Biochemist: The target is a bacterial DNA-binding protein of the MmcQ/YjbR family: MADADMLRSLALSLEGASEAPHFDRAAFKVRRIFATLAADGLTANFKFAPDEQQFKCEMLPHAFSPVQNAWGRQGWTTAVLSELEEADLRDALETAWRHALPGRRRT

The starting binder is an antibody Fv: VH: QVQLQQSGPRLVRPSQTLSLTCAISGDSVSNDSYAWNWIRQSPSRGLEWLGYTRYDGRWKNDYAVSVKSRITVNPDTSRNQFTLQLNSVTPEDTALYYCARLPFEMYFDYWGQGTLVTVSS VL: QSALTQPASVSGSPGQSITISCTGTSSEVGNLHFVSWYQQHPDKAPKVLLYYDDERPSGVSSRFSGSKSGNTASLTISGLQAEDQADYHCSSVTDKSPAVFGGGTKLTVL

Predicted structure:
Amino acid sequence: MADADMLRSLALSLEGASEAPHFDRAAFKVRRIFATLAADGLTANFKFAPDEQQFKCEMLPHAFSPVQNAWGRQGWTTAVLSELEEADLRDALETAWRHALPGRRRT
Amino acid sequence: QVQLQQSGPRLVRPSQTLSLTCAISGDSVSNDSYAWNWIRQSPSRGLEWLGYTRYDGRWKNDYAVSVKSRITVNPDTSRNQFTLQLNSVTPEDTALYYCARLPFEMYFDYWGQGTLVTVSS
Amino acid sequence: QSALTQPASVSGSPGQSITISCTGTSSEVGNLHFVSWYQQHPDKAPKVLLYYDDERPSGVSSRFSGSKSGNTASLTISGLQAEDQADYHCSSVTDKSPAVFGGGTKLTVL
């Protein structure tokens, strides 16, 4: 099962990722912030596309739920880390990281 | 489209409370995407963040260590505004005061027009 | 006094490029995070030029670019214009504050 140390290790292993403060949370960023970790280390937030958010919340409803504010309506999704296997955590991080990459650079 | 309009007295005596108001148009103080901040500027200290209020399921505040014992930032949802109260002012609190909106991206995207507050006898 | 050090002033001629530095000066600040740059003309509020170290908000000219390496961030202004004459402020996020600011840099366009 996942925890805060596993999340931090996996997030920082993603190409270009770095950690910084964001309000009372730790944030993980490549170009844009793709994930945050709560101060108590029990939950994390991930930025998904709306269809990805819906899919994860339907498939793993004990683990994932939309953030309960305007950011949730933009795709931010909370996970209870103790309810995730490592593979699910890795998939969530990689999915969010991919959307935060510079997407359309041609020049 | 979003505008922050400041009001409040421009002269305050030492030991009194400095009170400023920031009225919001084009957005809501209870919009949970944003924190609502006070920042001041003086020649000796430059720009200095003072504190914010934000709604995140409940109202949360955070304040700069330098003023934490004297500052309160309050939302007013009925008037769509937020206020600064800074107690026990001294001449060192003389500054140009700004209100500002802070989105998720952690930069101040909208600022009020500024209020120069002088603290003197 | 400022946690972030900027040069007090810089100058350049129209058409030239200039760079303004911003360096963390205390262990309390640590490395710079989410650096933003603000332009401030006289008697006006600051206006954001860059965030996330080098991202431009919609409507900001591509003449403004940013970089960060270690504990130093830089704002580069290319193709200087007269209206670029202003004060420039950097900021960083810390674990205690959404913004600590540099002391500001006055840019003179000659």

Where does it sit?

Structural biologist: Against target strands and loops around A20 to F23 and K29 to I33, reaching N69, W71 and W76. All structures and binding effects here are computed predictions, not measurements. Antibody residues carry VH or VL and are numbered sequentially along each chain; unprefixed residues are the target's.

Biochemist: What does the first round, VH M106→L / VL E55→F, do?

Structural biologist: It is predicted to improve binding, and both mutations stay. VH L106, in CDR-H3, lies against H22 and F23 as methionine does. VL F55 trades a salt bridge to R31 for packing against R31 and R32, while VL D54 takes over the bridge. VL D53 loses its pairing with K29. An aromatic face may suit the arginines, but neither mutation is tested alone.

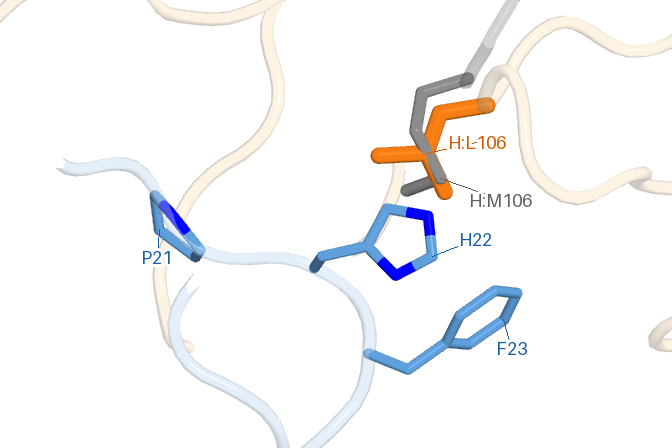
VH M106→L beside P21, H22 and F23, with the old side chain gray, the new one orange and target residues blue. In every panel, a dashed line is a polar contact in that particular model; the discussion ignores those that don't recur across predictions.

Biochemist: How about VH F104→Q / VL Y52→L?

Structural biologist: That comes out far behind in the prediction. VH F104 nestles among H22, I33, W71 and W76, with a backbone hydrogen bond to H22, while VL Y52 rests against R32 and I33. The variant cannot be placed reliably, but polar glutamine seems a poor match for such hydrophobic surroundings.

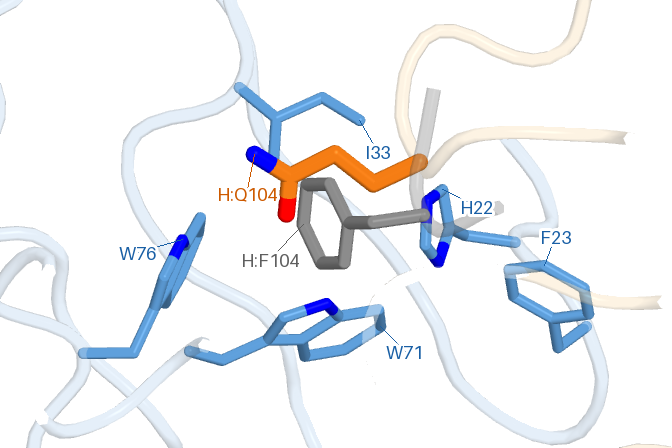
VH F104→Q with H22, I33, W71 and W76.

Biochemist: And VL F34→S / VL Y52→H?

Structural biologist: It is expected to be a much weaker binder. VL F34 covers A20, K29 and I33, whereas serine only grazes K29. VL H52 gives up R32 and I33 and just brushes R31. Shrinking both side chains probably leaves this patch poorly covered.

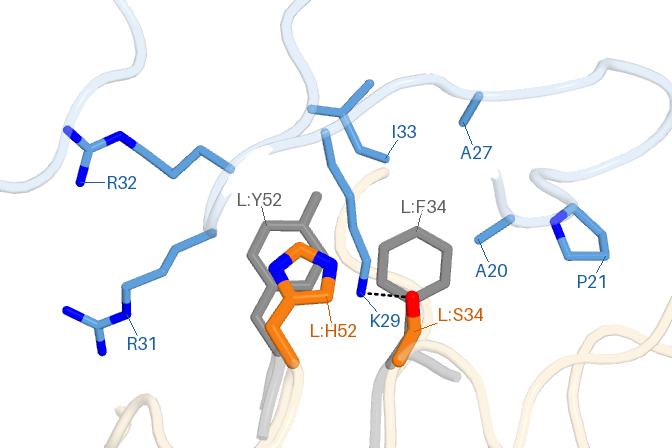
VL F34→S / VL Y52→H with A20, K29, R31, R32 and I33.

Biochemist: What happens with VH Y52→H / VL H33→Y?

Structural biologist: The pair comes out ahead in the prediction and becomes the best design so far. Both positions keep their partners: F23 for VH H52, and A20 and P21 for VL Y33. Elsewhere, VH R54 gains a salt bridge to D24, and VL K68 is no longer near the like-charged K29. Tyrosine's broader ring may fit proline well, though the credit cannot be divided.

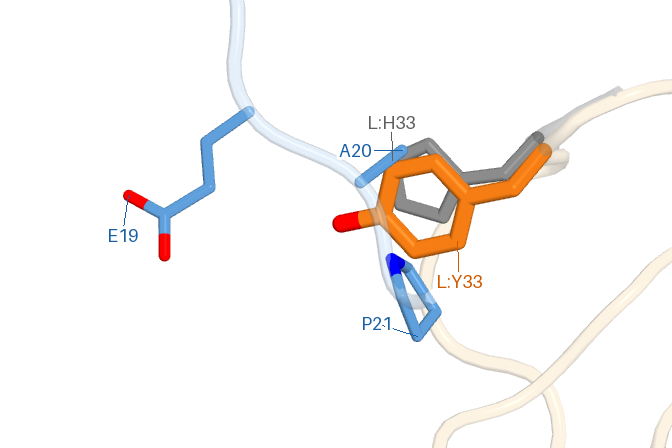
VL H33→Y beside E19, A20 and P21.

Biochemist: What of VH K60→R / VL Y33→M?

Structural biologist: This is predicted to impair binding greatly. VH R60 preserves the salt bridge to D24, and VL M33 still meets A20 and P21, so the direct contacts explain little. Losing the ring against proline may matter, as may the return of VL K68 near K29.

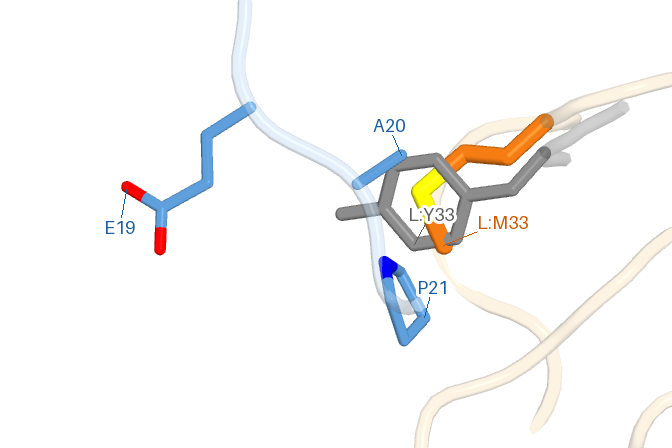
VL Y33→M beside E19, A20 and P21.

Biochemist: How does VH A35→H / VL Y33→L / VL F55→G fare?

Structural biologist: The prediction puts it far behind, with no dependable bound arrangement. Histidine could crowd F23 where the small VH A35 fits, leucine removes the ring facing A20 and P21, and glycine offers R31 and R32 no side chain. Any of these could be responsible.

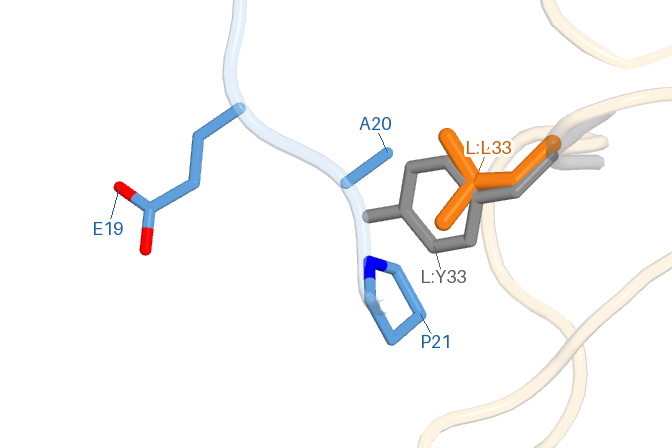
VL Y33→L near E19, A20 and P21, with the variant laid onto the earlier design's pose.

Biochemist: And VL D54→T / VL D95→T?

Structural biologist: A much weaker binder is expected. VL T54 loses the salt bridge to R31 and finds no lasting partner. VL T95 settles against P21, which the aspartate only skims, and VL D53 pairs with K29 again. Those gains apparently fail to replace the negative charge beside R31.

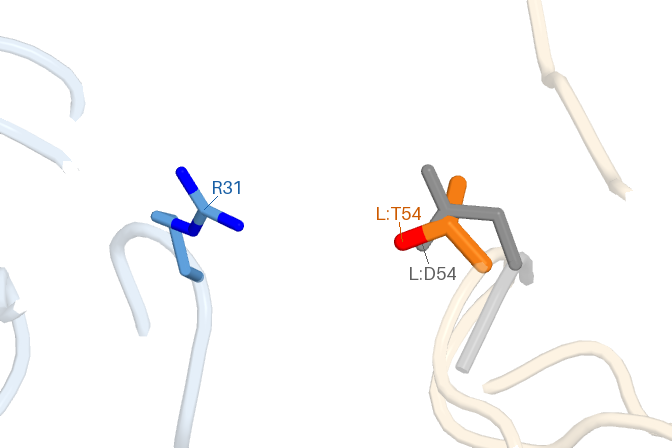
VL D54→T with R31.

Biochemist: What about VH S33→V / VH L106→I?

Structural biologist: These are predicted to impair binding severely. Beforehand, VH S33 touches W71, and VH L106 meets H22 and F23; afterward, the placement is too uncertain to read. Both replacements branch next to the backbone, which might be awkward against these rings.

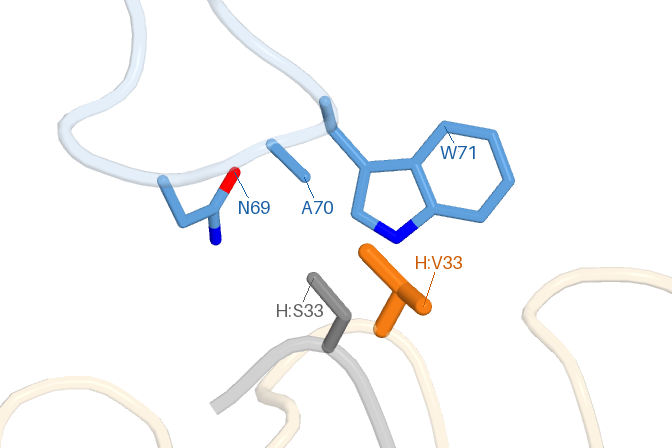
VH S33→V beside N69, A70 and W71.

Biochemist: Where does VH S33→L / VL F55→L land?

Structural biologist: Far behind in the prediction. VH L33 reaches A70 and Q74 as well as W71, VL L55 retains R31 and R32, and new hydrogen bonds appear elsewhere. However, VH A35 leaves F23 and VH R54 loses D24. The bulkier VH residue may shift the fit, so added contacts need not mean a better interface.

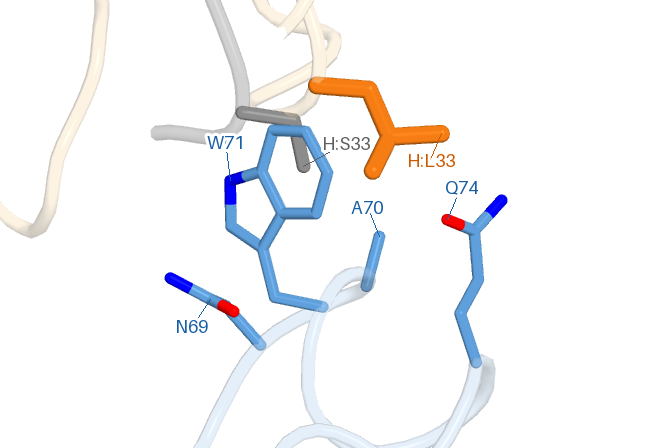
VH S33→L with N69, A70, W71 and Q74.

Biochemist: What comes of VH H52→Y / VL E28→D / VL A99→S?

Structural biologist: It is expected to be a stronger binder, and all three mutations carry forward. The restored VH Y52 lies against F23, as histidine does. Neither VL position holds a steady target contact before or after, and the VH R54 bridge to D24 disappears. Tyrosine may suit F23 better, but the contacts do not settle the reason.

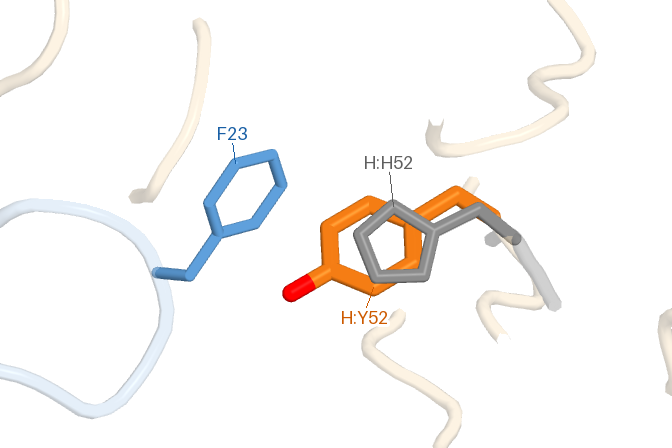
VH H52→Y beside F23.

Biochemist: And VH S33→G / VL V93→A?

Structural biologist: That falls far behind the best design so far in the prediction. Where serine rests on W71, VH G33 only brushes it and F23, and VL A93 loses valine's contact with P21. VH R54 regains D24, but trimming both side chains probably costs too much packing.

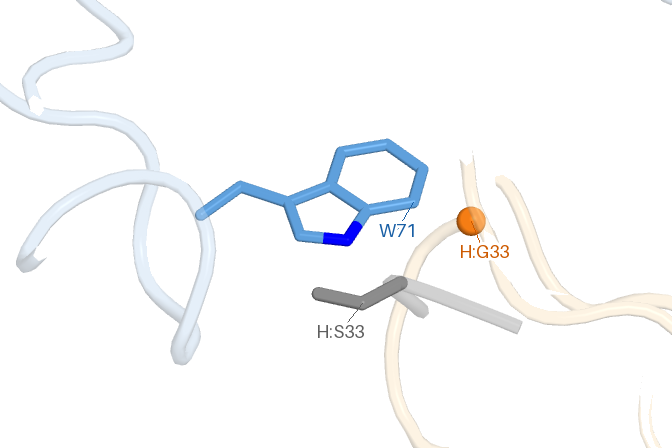
VH S33→G near W71, with the old binder laid onto the new pose.

Biochemist: What does VH S33→T / VH R54→T do?

Structural biologist: It is predicted to impair binding sharply, and no trustworthy complex emerges. Threonine keeps serine's hydroxyl but adds a methyl near W71, and it is much shorter than the arginine lying against F23. Crowding at one site or a gap at the other is plausible.

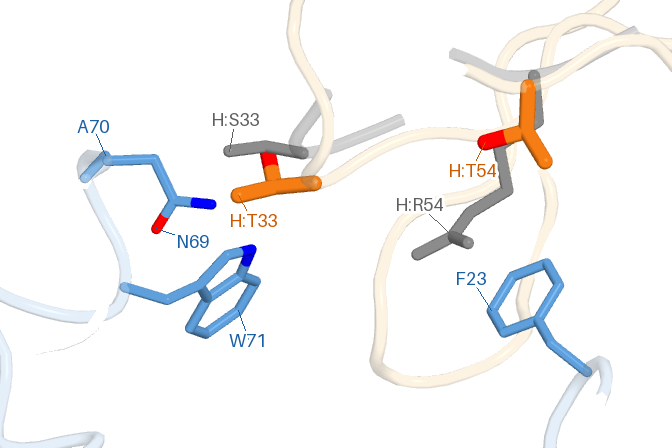
VH S33→T / VH R54→T with F23, N69, A70 and W71.

Biochemist: How about VH L102→K / VH L106→R / VL Y52→F?

Structural biologist: We would expect a far weaker binder, and its position on the target is unresolved. Both leucines adjoin F23, with VH L106 also meeting H22, so burying two positive charges there is likely costly. VL F52 also lacks the hydroxyl of the tyrosine beside R32, with unknown separate effect.

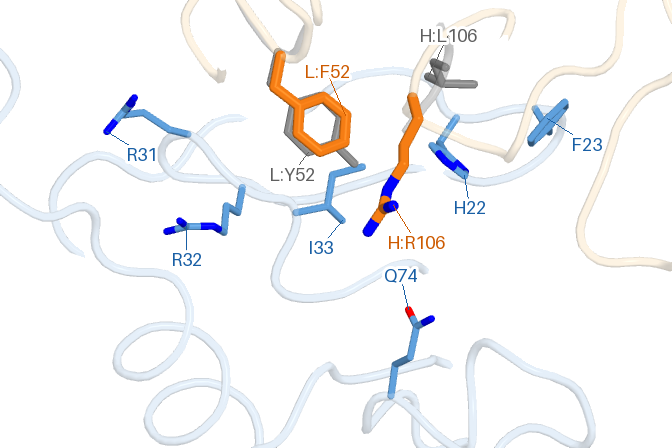
VL Y52→F / VH L106→R near H22, F23 and R32, with the variant laid onto the earlier design's pose.

Biochemist: And the round with VH L106→N / VL D54→E / VL V93→A?

Structural biologist: It comes out far behind in the prediction, without a reliable geometry. Asparagine puts a polar group where leucine meets H22 and F23, glutamate lengthens the acid paired with R31, and alanine shortens the side chain against P21. Lost hydrophobic packing is one reasonable reading.

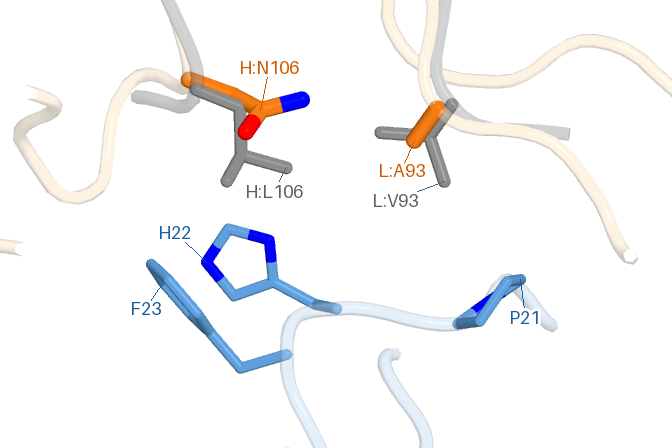
VH L106→N / VL V93→A with P21, H22 and F23.

Biochemist: What follows from VH D32→Y / VH L106→S?

Structural biologist: Binding is predicted to be heavily impaired. VH D32 touches and hydrogen-bonds to N69, an arrangement a bulky tyrosine may disrupt, while serine offers H22 and F23 less surface than leucine. The new contacts are too uncertain to check either idea.

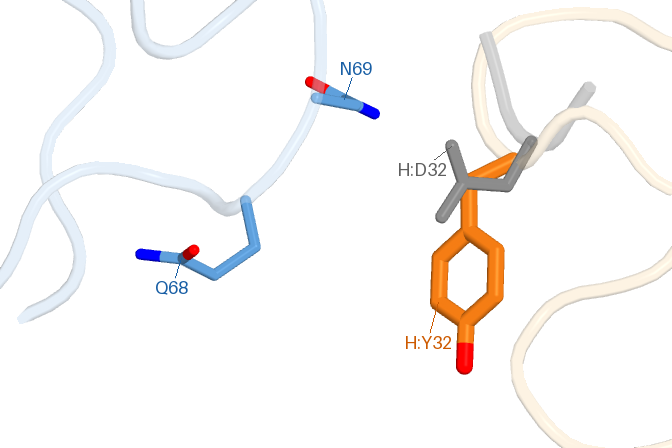
VH D32→Y near Q68 and N69, with the variant laid onto the earlier design's pose.

Biochemist: How does VL Y33→N / VL F55→E fare?

Structural biologist: It is expected to be a much weaker binder. VL N33 keeps A20 but loses P21. VL E55 replaces packing with salt bridges to R31 and R32, while VL D54 loses its own to R31. The new charge pairs apparently cannot make up for those losses.

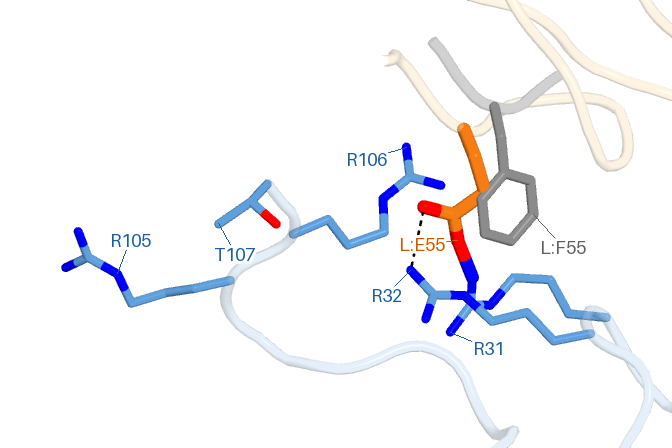
VL F55→E with R31, R32 and the target's R105 to T107.

Biochemist: Which design is best overall?

Structural biologist: The one from round ten, which comes out far ahead of the start in the prediction, with a confidently modelled interface. Its net mutations are VH M106→L / VL E28→D / VL H33→Y / VL E55→F / VL A99→S.

Its sequence is: VH: QVQLQQSGPRLVRPSQTLSLTCAISGDSVSNDSYAWNWIRQSPSRGLEWLGYTRYDGRWKNDYAVSVKSRITVNPDTSRNQFTLQLNSVTPEDTALYYCARLPFELYFDYWGQGTLVTVSS VL: QSALTQPASVSGSPGQSITISCTGTSSDVGNLYFVSWYQQHPDKAPKVLLYYDDFRPSGVSSRFSGSKSGNTASLTISGLQAEDQADYHCSSVTDKSPSVFGGGTKLTVL

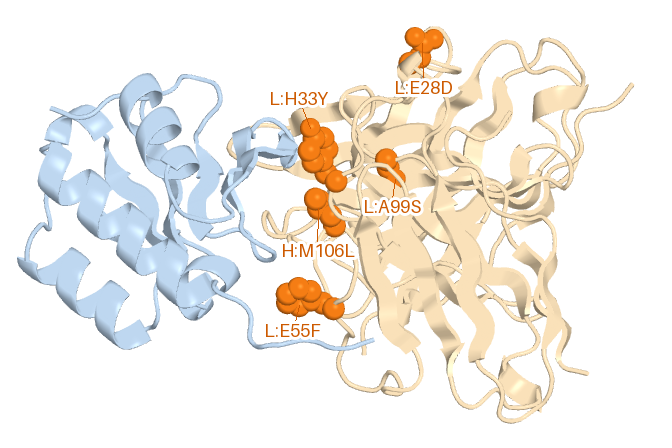
The final complex, with the target pale blue, the binder pale orange and side chains that differ from the start as orange spheres.

Biochemist: So what does this target want from a binder?

Structural biologist: The predictions favor a hydrophobic setting for H22 and F23, built from VH L102, VH L106 and aromatic VH Y52, with small VH A35 and long VH R54 alongside. VH F104 spans H22, I33, W71 and W76. They also favor aromatic rings across VL: VL Y33 on P21, where VL V93 also sits, VL F34 on A20, K29 and I33, VL Y52 on R32, and VL F55 on both arginines. Polar partners complete the site, with VL D54 facing R31, VH K60 facing D24 and VH D32 facing N69.

Because the mutations come in groups, each preference is an inference. Still, the predictions favor keeping VH S33 beside W71, since every variant that enlarges or shrinks it falls behind. They argue against polar or charged residues at the hydrophobic CDR-H3 positions, against replacing the VL rings, and against giving up packing merely to add a salt bridge.